An isoleucine on a strand of coenzyme PQQ synthesis protein D (PqqD) sits at the heart of the site considered here, where the CDR2 and CDR3 loops of a nanobody converge beside a target helix. Every structure and binding effect described is computed, not measured.

The target sequence is: MRKPKAKVVSGNYMDKIPHIAENHEWRELDDGIVEVDMPHKGFYAKIAQKFFHKPAVSHIKLDKYGSVVWKNIDGERTIYDIVGKMNETFPEEESDMLKRVITFFSTLEMNKFVVLK

The starting nanobody is: QVQLQESGGGLVQAGGSLRLSCAASGQTFGIQIMGWFRQAPGKEREFVALIFVKIGMMYYADSVQGRFTISRDNAETTVYLQMNSLKPEDTAVYYCAATEGGFTTAAEEYQYWGQGTQVTVSS

Computed backbone of the complex, before any changes:
């Protein structure tokens, strides 16, 4: 069965340049793991903030691979460049790295963490 | 159809540890997120933890942050909940859940549910 987003894998996809979406602040934790803020948006989030003092963001932890990918998003590197950085960092995993990075950016785009330009 | 099967529940003393497992079977390709909810007697089901099964992004409820760890196997069809430093307040039926949608902690947005496994923490 195909995913609804199967179209994200193409020859031109590797040339795209990821940009972190607005209001997705992030930090590096002590162990090199990245934590990304995911803004709560929409009508219900406004109600919760106004009346219940709910947090405006969720703090999403990335794994060791996602943390390195995220730290290499600078608005200038292509996805191809980022795959290269991942192969340098995790050389024993090179055979799966292209798929891993594509899946990572597809998921980030779906959840609005990044924009691919 | 997707089936979820939990295991690993039981009785443990406060301060102890348990590891829950949830195996997904069937048409699992579309699953984006698997997670854990729990329900204590007389309370509503509450969110515990989730993982984006394909990329390993994780989120935890404040009440379990630092004590519980969610993880997944390499096949991305089994998730685990390592529960450390257990408290009597953690006593509940723990349910595995999965969704094909994006990030959510709302139980009603999860499409698939396991039968639940009892965790009891004695003082």
């Amino acid at each position: 069965m195909r995913k609804p987003k199967a179209k994200v894998v193409s020859g031109n996809y590797m040339d795209k340049i990821p940009h972190i979406a607005e209001n997705h602040e992030w930090r590096e934790l002590d162990d090199g793991i990245v934590e990304v803020d995911m803004p709560h948006k929409g009508f219900y989030a406004k109600i919760a903030q106004k009346f219940f003092h709910k947090p405006a963001v969720s703090h999403i932890k990335l794994d060791k691979y996602g943390s390195v990918v995220w730290k290499n998003i600078d608005g200038e590197r292509t996805i191809y460049d980022i795959v290269g950085k991942m192969n340098e960092t995790f050389p024993e995993e090179e055979s799966d790295m292209l798929k891993r990075v594509i899946t990572f950016f597809s998921t980030l785009e779906m959840n609005k963490f990044v924009v691919l330009k | 159809q997707v089936q979820l099967q939990e295991s690993g529940g039981g009785l443990v003393q406060a301060g102890g540890s348990l590891r829950l497992s949830c195996a997904a079977s069937g048409q699992t390709f579309g699953i984006q997120i698997m997670g854990w909810f729990r329900q204590a007697p007389g309370k509503e089901r509450e969110f515990v933890a989730l993982i984006f099964v394909k990329i390993g992004m994780m989120y935890y409820a404040d009440s379990v942050q630092g004590r519980f760890t969610i993880s997944r196997d390499n096949a991305e069809t089994t998730v685990y909940l390592q529960m450390n430093s257990l408290k009597p307040e953690d006593t509940a039926v723990y349910y595995c859940a999965a969704t094909e949608g994006g990030f959510t902690t709302a139980a009603e947005e999860y499409q698939y549910w396991g039968q639940g496994t009892q965790v009891t923490v004695s003082s």

Numbering runs sequentially along each chain and follows no antibody scheme. The isoleucine is target Ile60, which binder Met57, Tyr59 and Phe103 surround at the outset. Binder Phe52 and Ile55 lie along the target helix between Thr103 and Asn111, while binder Met58 pairs its backbone with that of target Lys61. Each variant is built on, and compared with, the best design so far, called the parent.

Q: What does M58W, in CDR2, do to binding?

A: Predicted affinity is about unchanged. Tryptophan keeps the backbone hydrogen bond to target Lys61 and spreads over Lys61, Leu62 and Asp63, while binder Gly56 gains a backbone bond to Asp63. Losses may offset these gains: binder Tyr59 leaves target Ile60, and binder Arg72 gives up its salt bridge to Asp63. The parent stays.

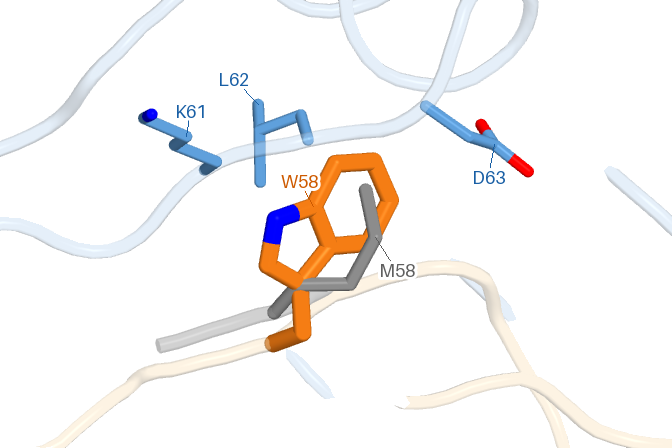
M58W is shown beside target Lys61, Leu62 and Asp63, with the old side chain gray, the new one orange and target residues blue. In every panel, a dashed line is a polar contact in that particular model; the text follows the consensus of the predictions, so the two can differ.

Q: What follows from F29S, which puts a small polar side chain in CDR1?

A: Predicted binding stays much the same. Binder Phe29 rests against target Lys3, whereas serine finds no lasting partner, so that contact seems to contribute little. The substitution is not kept.

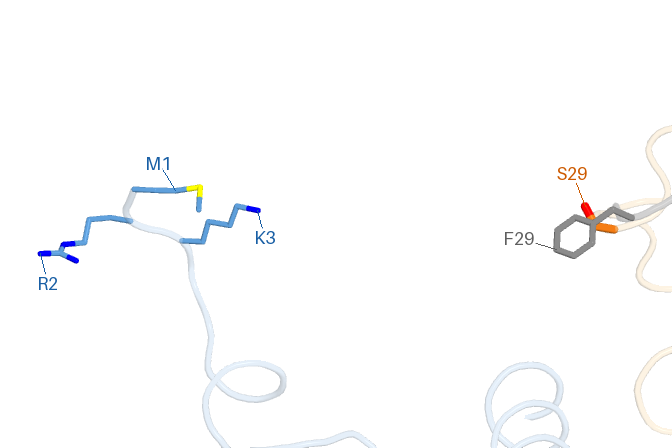
F29S is shown with target Met1, Arg2 and Lys3.

Q: How does CDR2 respond to G56P?

A: Predicted affinity falls steeply. Both residues only graze target Lys61, Leu62 and Asp63, but the salt bridge from binder Arg72 disappears. M58W loses that bridge without a net penalty, so a likelier cause is that proline restricts a backbone that needs glycine's freedom.

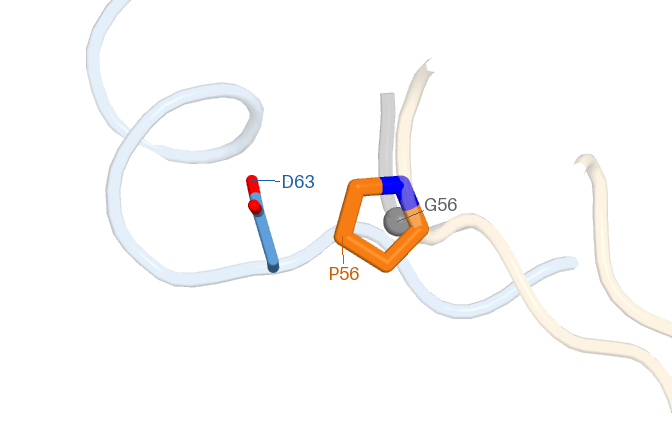
G56P is shown next to target Asp63.

Q: Suppose Y59E replaces a CDR2 ring with an acid?

A: There is little change in predicted affinity, and the parent stands. Tyrosine lies against target Ser58, His59 and Ile60. Glutamate keeps touching Ser58 and Ile60 and hydrogen-bonds to Ser58 as the nanobody shifts. A polar contact may compensate for the missing ring.

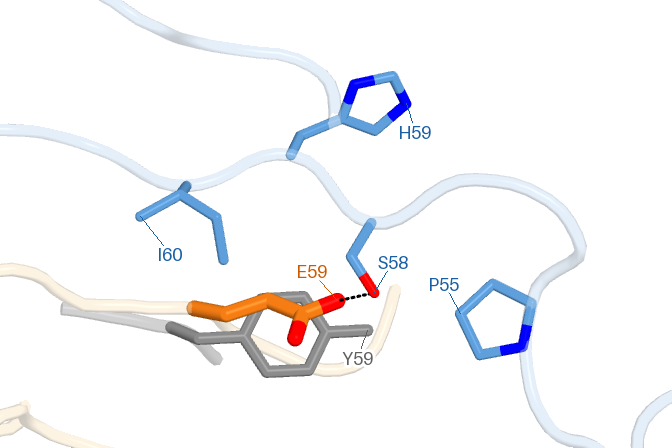
Y59E is shown among target Pro55, Ser58, His59 and Ile60.

Q: What about Q32N/I33G/K54A, which shortens side chains in CDR1 and CDR2?

A: Predicted binding is weaker. Binder residue 32 loses target Met110, residue 33 has no stable contact either way, and residue 54 stays at the fringe, near target Thr103. The nanobody moves, gaining CDR2 contacts with target Asp63 and Ser58 but losing its Arg72 salt bridge and the contact of its Phe103 with Ser58. No single substitution can be blamed.

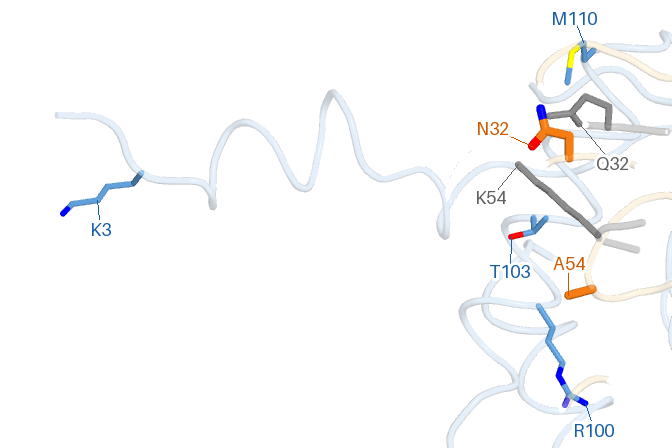
K54A and Q32N are shown with target Lys3, Arg100, Thr103 and Met110.

Q: What happens with I55Y, where CDR2 faces the helix?

A: Predicted affinity drops sharply. Isoleucine fits against target Thr103, Phe104 and Thr107, but with tyrosine the nanobody cannot be placed reliably. The ring is probably too large for this spot.

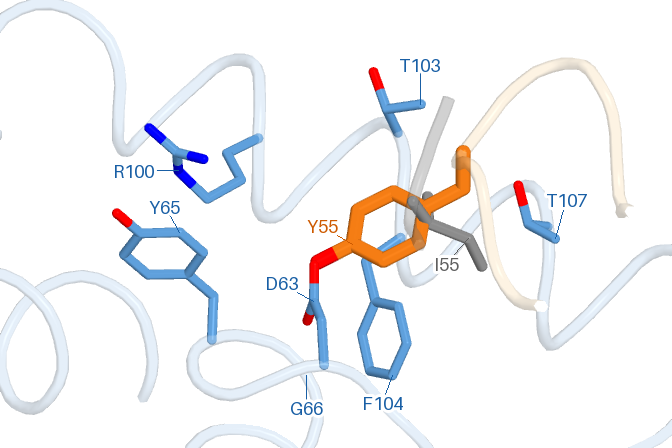
I55Y is shown with target residues including Arg100, Thr103, Phe104 and Thr107.

Q: How does I55L/G56R/M58T, all within CDR2, fare?

A: Predicted binding is far weaker, and no dependable binding arrangement emerges. The variant alters the helix contact, the glycine and the residue paired with target Lys61 at once, so their effects cannot be separated.

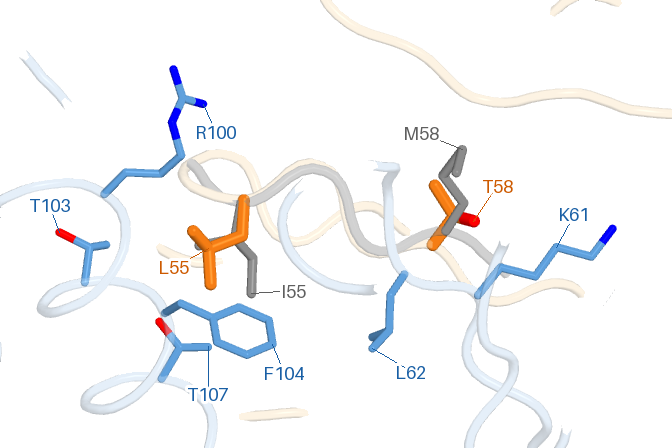
I55L and M58T are shown with target Lys61, Leu62, Arg100, Thr103, Phe104 and Thr107.

Q: What does I55V, one carbon shorter, do?

A: Predicted affinity rises, and this variant becomes the parent. Valine retains the contacts with target Thr103, Phe104 and Thr107, and binder Met57 now reaches Phe104 too. The smaller branched side chain plausibly lets the loop settle more snugly against the helix.

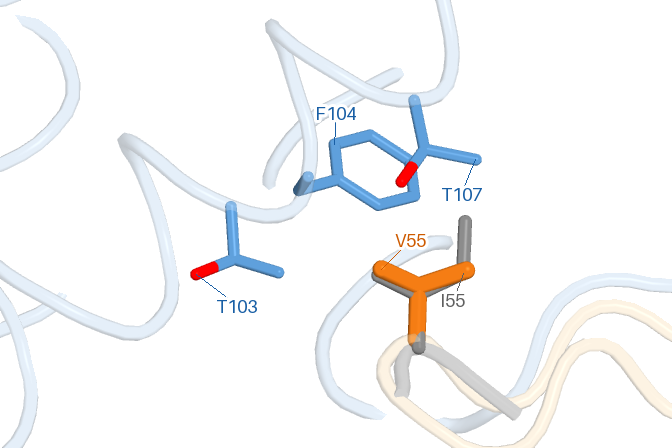
I55V is shown against target Thr103, Phe104 and Thr107.

Q: What comes of adding a hydroxyl in CDR3 with F103Y?

A: Predicted affinity holds level, so phenylalanine stays. Either ring contacts target Met38 and Ile60, with a backbone hydrogen bond to target Asn111. Tyrosine adds a bond to target Ser58, which may only repay the cost of taking its hydroxyl out of water.

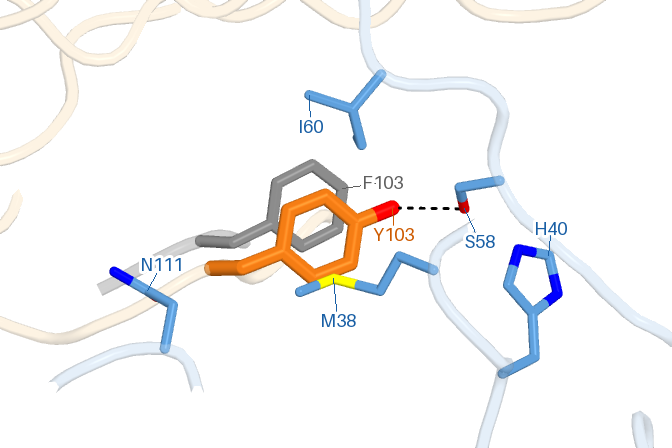
F103Y is shown with target Met38, His40, Ser58, Ile60 and Asn111.

Q: And if G56Y puts a ring in place of the CDR2 glycine?

A: Predicted binding becomes much weaker. Glycine only skims the target, while tyrosine leans on target Asp63 and bonds to its backbone. These added contacts do not explain the loss, which may come from strain in the loop.

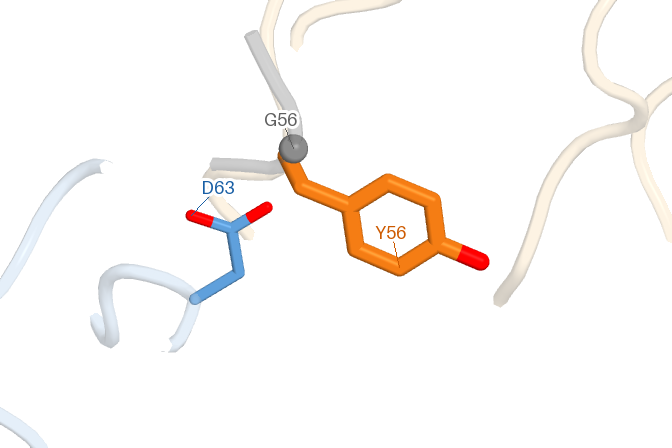
G56Y is shown beside target Asp63.

Q: What about G56K, a positive charge near target Asp63?

A: Again predicted affinity falls a long way. Lysine makes the same backbone bond and contact as tyrosine, with no salt bridge. Since proline, tyrosine and lysine all fare badly, the loop probably adopts a shape that suits a residue with no side chain.

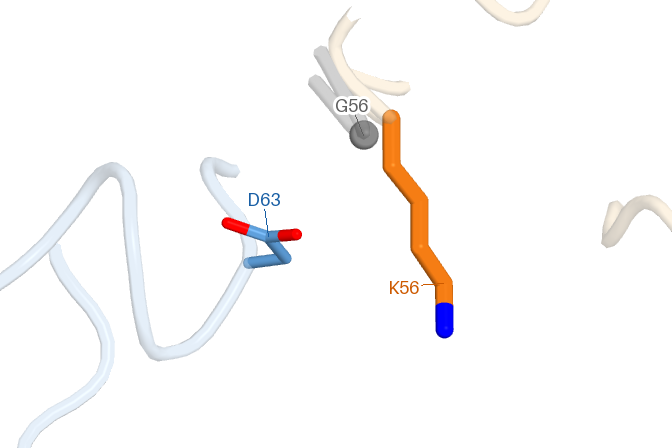
G56K is shown beside target Asp63.

Q: How does F103V, trading the CDR3 ring for a short branch, turn out?

A: The result is far weaker predicted binding. Valine keeps target Met38 and the backbone bond to Asn111 but no longer reaches Ile60, and binder Phe52 also loses Asn111. A large hydrophobic side chain appears necessary to span target Met38 and Ile60.

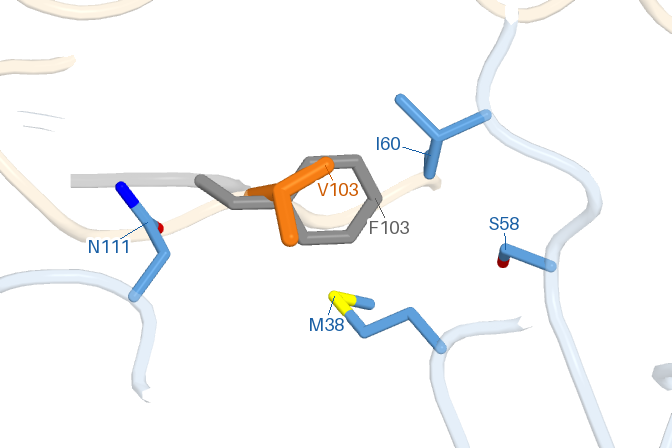
F103V is shown with target Met38, Ser58, Ile60 and Asn111.

Q: What does G30S/M58W/G102V, with a substitution in each CDR, produce?

A: Predicted binding is stronger, and all three substitutions join Val55 in the new parent. Binder Val102 rests on target Met110 and Asn111, where glycine merely brushes Asn111. Binder Trp58 extends its contact from target Lys61 to Leu62 and Asp63, and binder Ser30 has no consistent partner. M58W alone makes little difference in the starting design, which hints at Val102, but no variant isolates it.

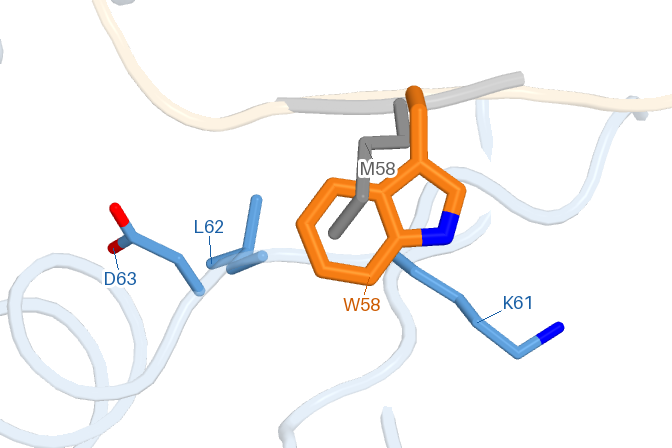
M58W is shown with target Lys61, Leu62 and Asp63.

Q: What is the effect of a larger ring in CDR2, Y59W?

A: Predicted affinity falls. In this parent, binder Tyr59 hydrogen-bonds to target Ser58 as well as covering Ser58, His59 and Ile60. Tryptophan covers the same residues without the bond, so either its bulk or the missing hydroxyl could be responsible.

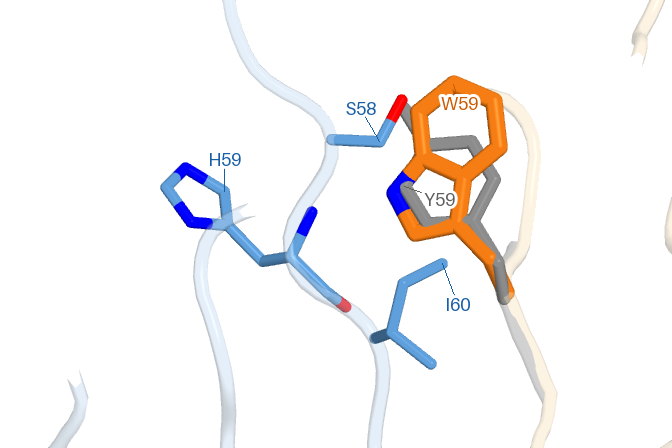
Y59W is shown along target Ser58, His59 and Ile60.

Q: Where does F52L/G56D/F103W, across CDR2 and CDR3, lead?

A: It brings a large fall in predicted affinity. Binder Leu52 scarcely reaches target Thr107 and Asn111, binder Asp56 sets its negative charge close to target Asp63, and binder Met57 loses target Phe104. Binder Trp103 preserves the old ring's contacts. Charge repulsion, loss of glycine and looser helix packing may all contribute.

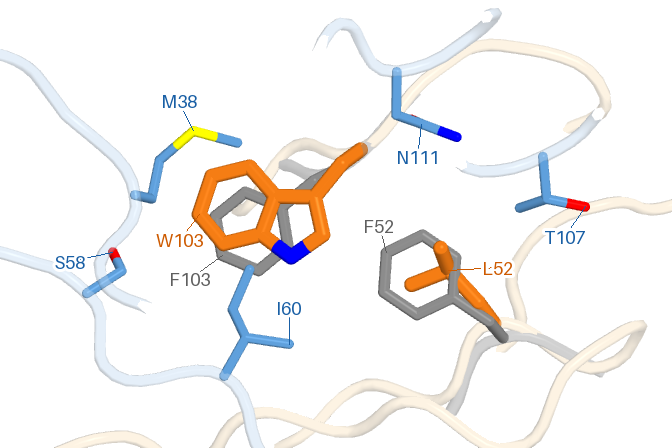
F103W and F52L are shown with target Met38, Ser58, Ile60, Thr107 and Asn111.

Q: What does F52L do by itself?

A: Predicted binding is weaker, though less severely than in the combination. Phenylalanine lies against target Thr107 and Asn111, which leucine hardly meets, so the ring's reach seems to matter. The additional loss in the previous variant presumably involves G56D, F103W or both.

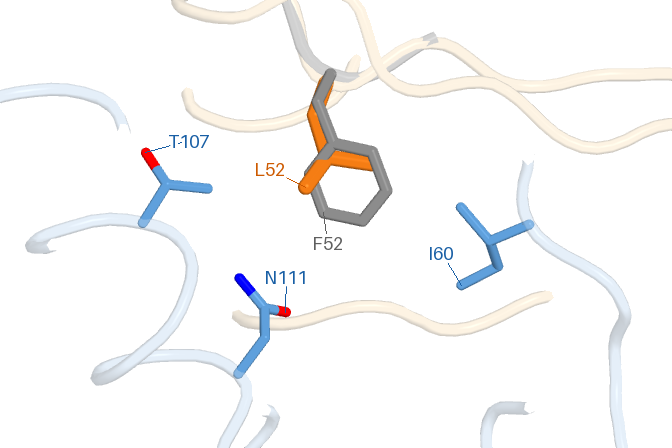
F52L is shown with target Ile60, Thr107 and Asn111.

Q: Suppose Y59F removes only the hydroxyl?

A: Predicted affinity hardly moves, and the parent is retained. The ring still covers target Ser58, His59 and Ile60, but the bond to Ser58 is gone. That bond therefore looks dispensable, leaving size or shape as the better explanation for Y59W.

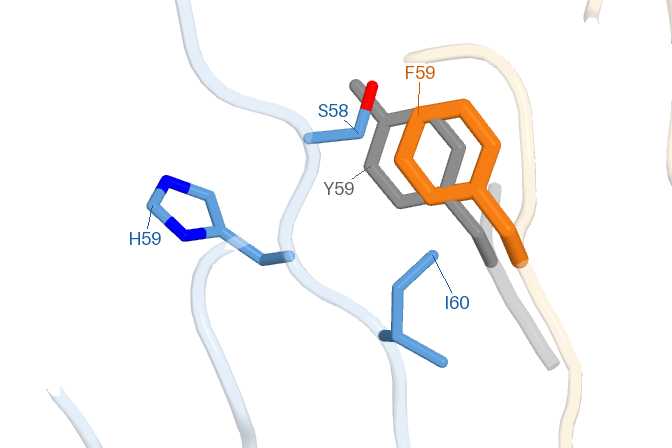
Y59F is shown along target Ser58, His59 and Ile60.

Q: And Y59T, a small polar residue at the same position?

A: Predicted affinity rises, making this the parent. Threonine gives up the bond to target Ser58 and the broad ring contact, keeps touching Ile60, and hydrogen-bonds to the backbone of target His59. A short side chain bonding to the main chain may suit this strand better than a ring does, and threonine's own preference for strands could help.

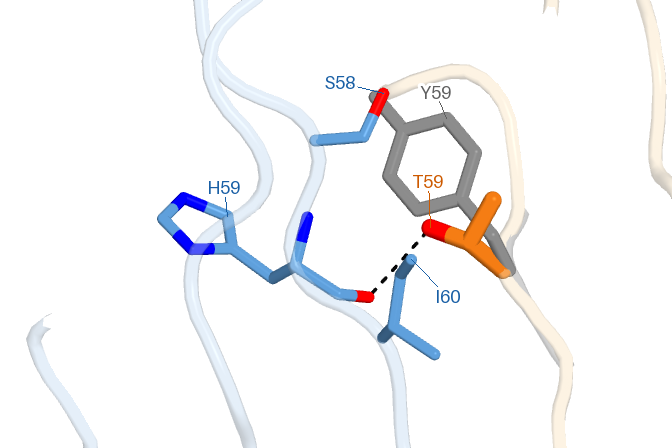
Y59T is shown along target Ser58, His59 and Ile60.

Q: What results from M57Y/W58V/V102M, in CDR2 and CDR3?

A: Predicted binding is much weaker, so the parent stays. Binder Met57 nestles among target Ile60, Leu62, Phe104, Leu108 and Phe113, of which tyrosine keeps only Leu62. Binder Val58 loses the backbone pairing with target Lys61, and binder Met102 only grazes target Asn111. The nanobody shifts, parting its Phe52 from Asn111 and breaking its Gly56 bond to target Asp63. A rigid ring may fit poorly where flexible methionine sits, but the substitutions are not tested separately.

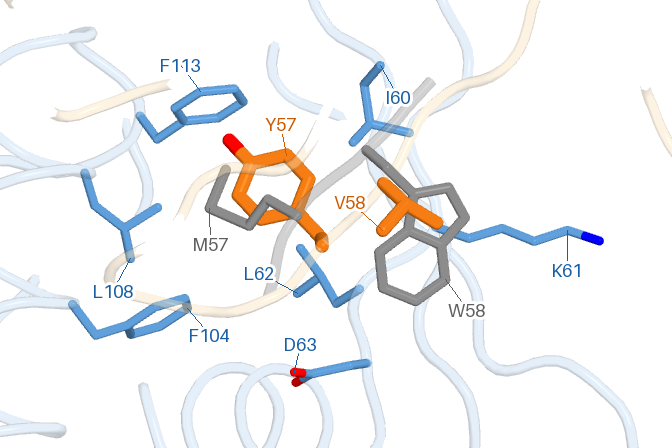
M57Y and W58V are shown with target Ile60, Lys61, Leu62, Asp63, Phe104, Leu108 and Phe113.

The best design overall carries G30S/I55V/M58W/Y59T/G102V. Its interface is modelled with confidence, and its predicted binding is far stronger than that of the starting nanobody.

Its sequence is: QVQLQESGGGLVQAGGSLRLSCAASGQTFSIQIMGWFRQAPGKEREFVALIFVKVGMWTYADSVQGRFTISRDNAETTVYLQMNSLKPEDTAVYYCAATEGVFTTAAEEYQYWGQGTQVTVSS

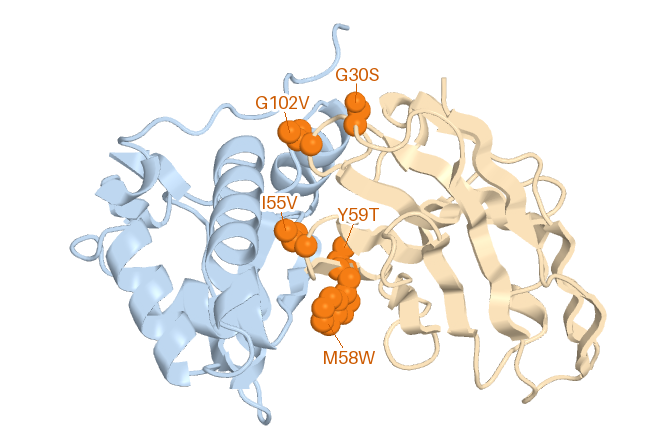
The final complex is shown with the target pale blue, the binder pale orange and the side chains that differ from the start as orange spheres.

The predictions favor a binder that follows the target strand with hydrogen bonds and fills the hydrophobic surface between strand and helix. In that space, flexible binder Met57 reaches the cluster around target Ile60 and Phe104, while an aromatic ring at binder 103 spans target Met38 and Ile60. Along the strand and the adjoining loop, they favor binder Thr59 bonding to target His59, with the backbones of binder 58 and Gly56 paired to target Lys61 and Asp63. Against the helix, they favor a ring at binder 52 and a compact valine at 55. Binder Trp58 and Val102 widen the interface, although their predicted benefit appears only together and alongside Ser30.

The predictions argue against replacing binder Gly56, placing tyrosine at 55 or tryptophan at 59, and shrinking Phe52 or Phe103. An added contact is no guarantee of higher predicted affinity here, since the side chain must also suit the available space and the shape of its loop.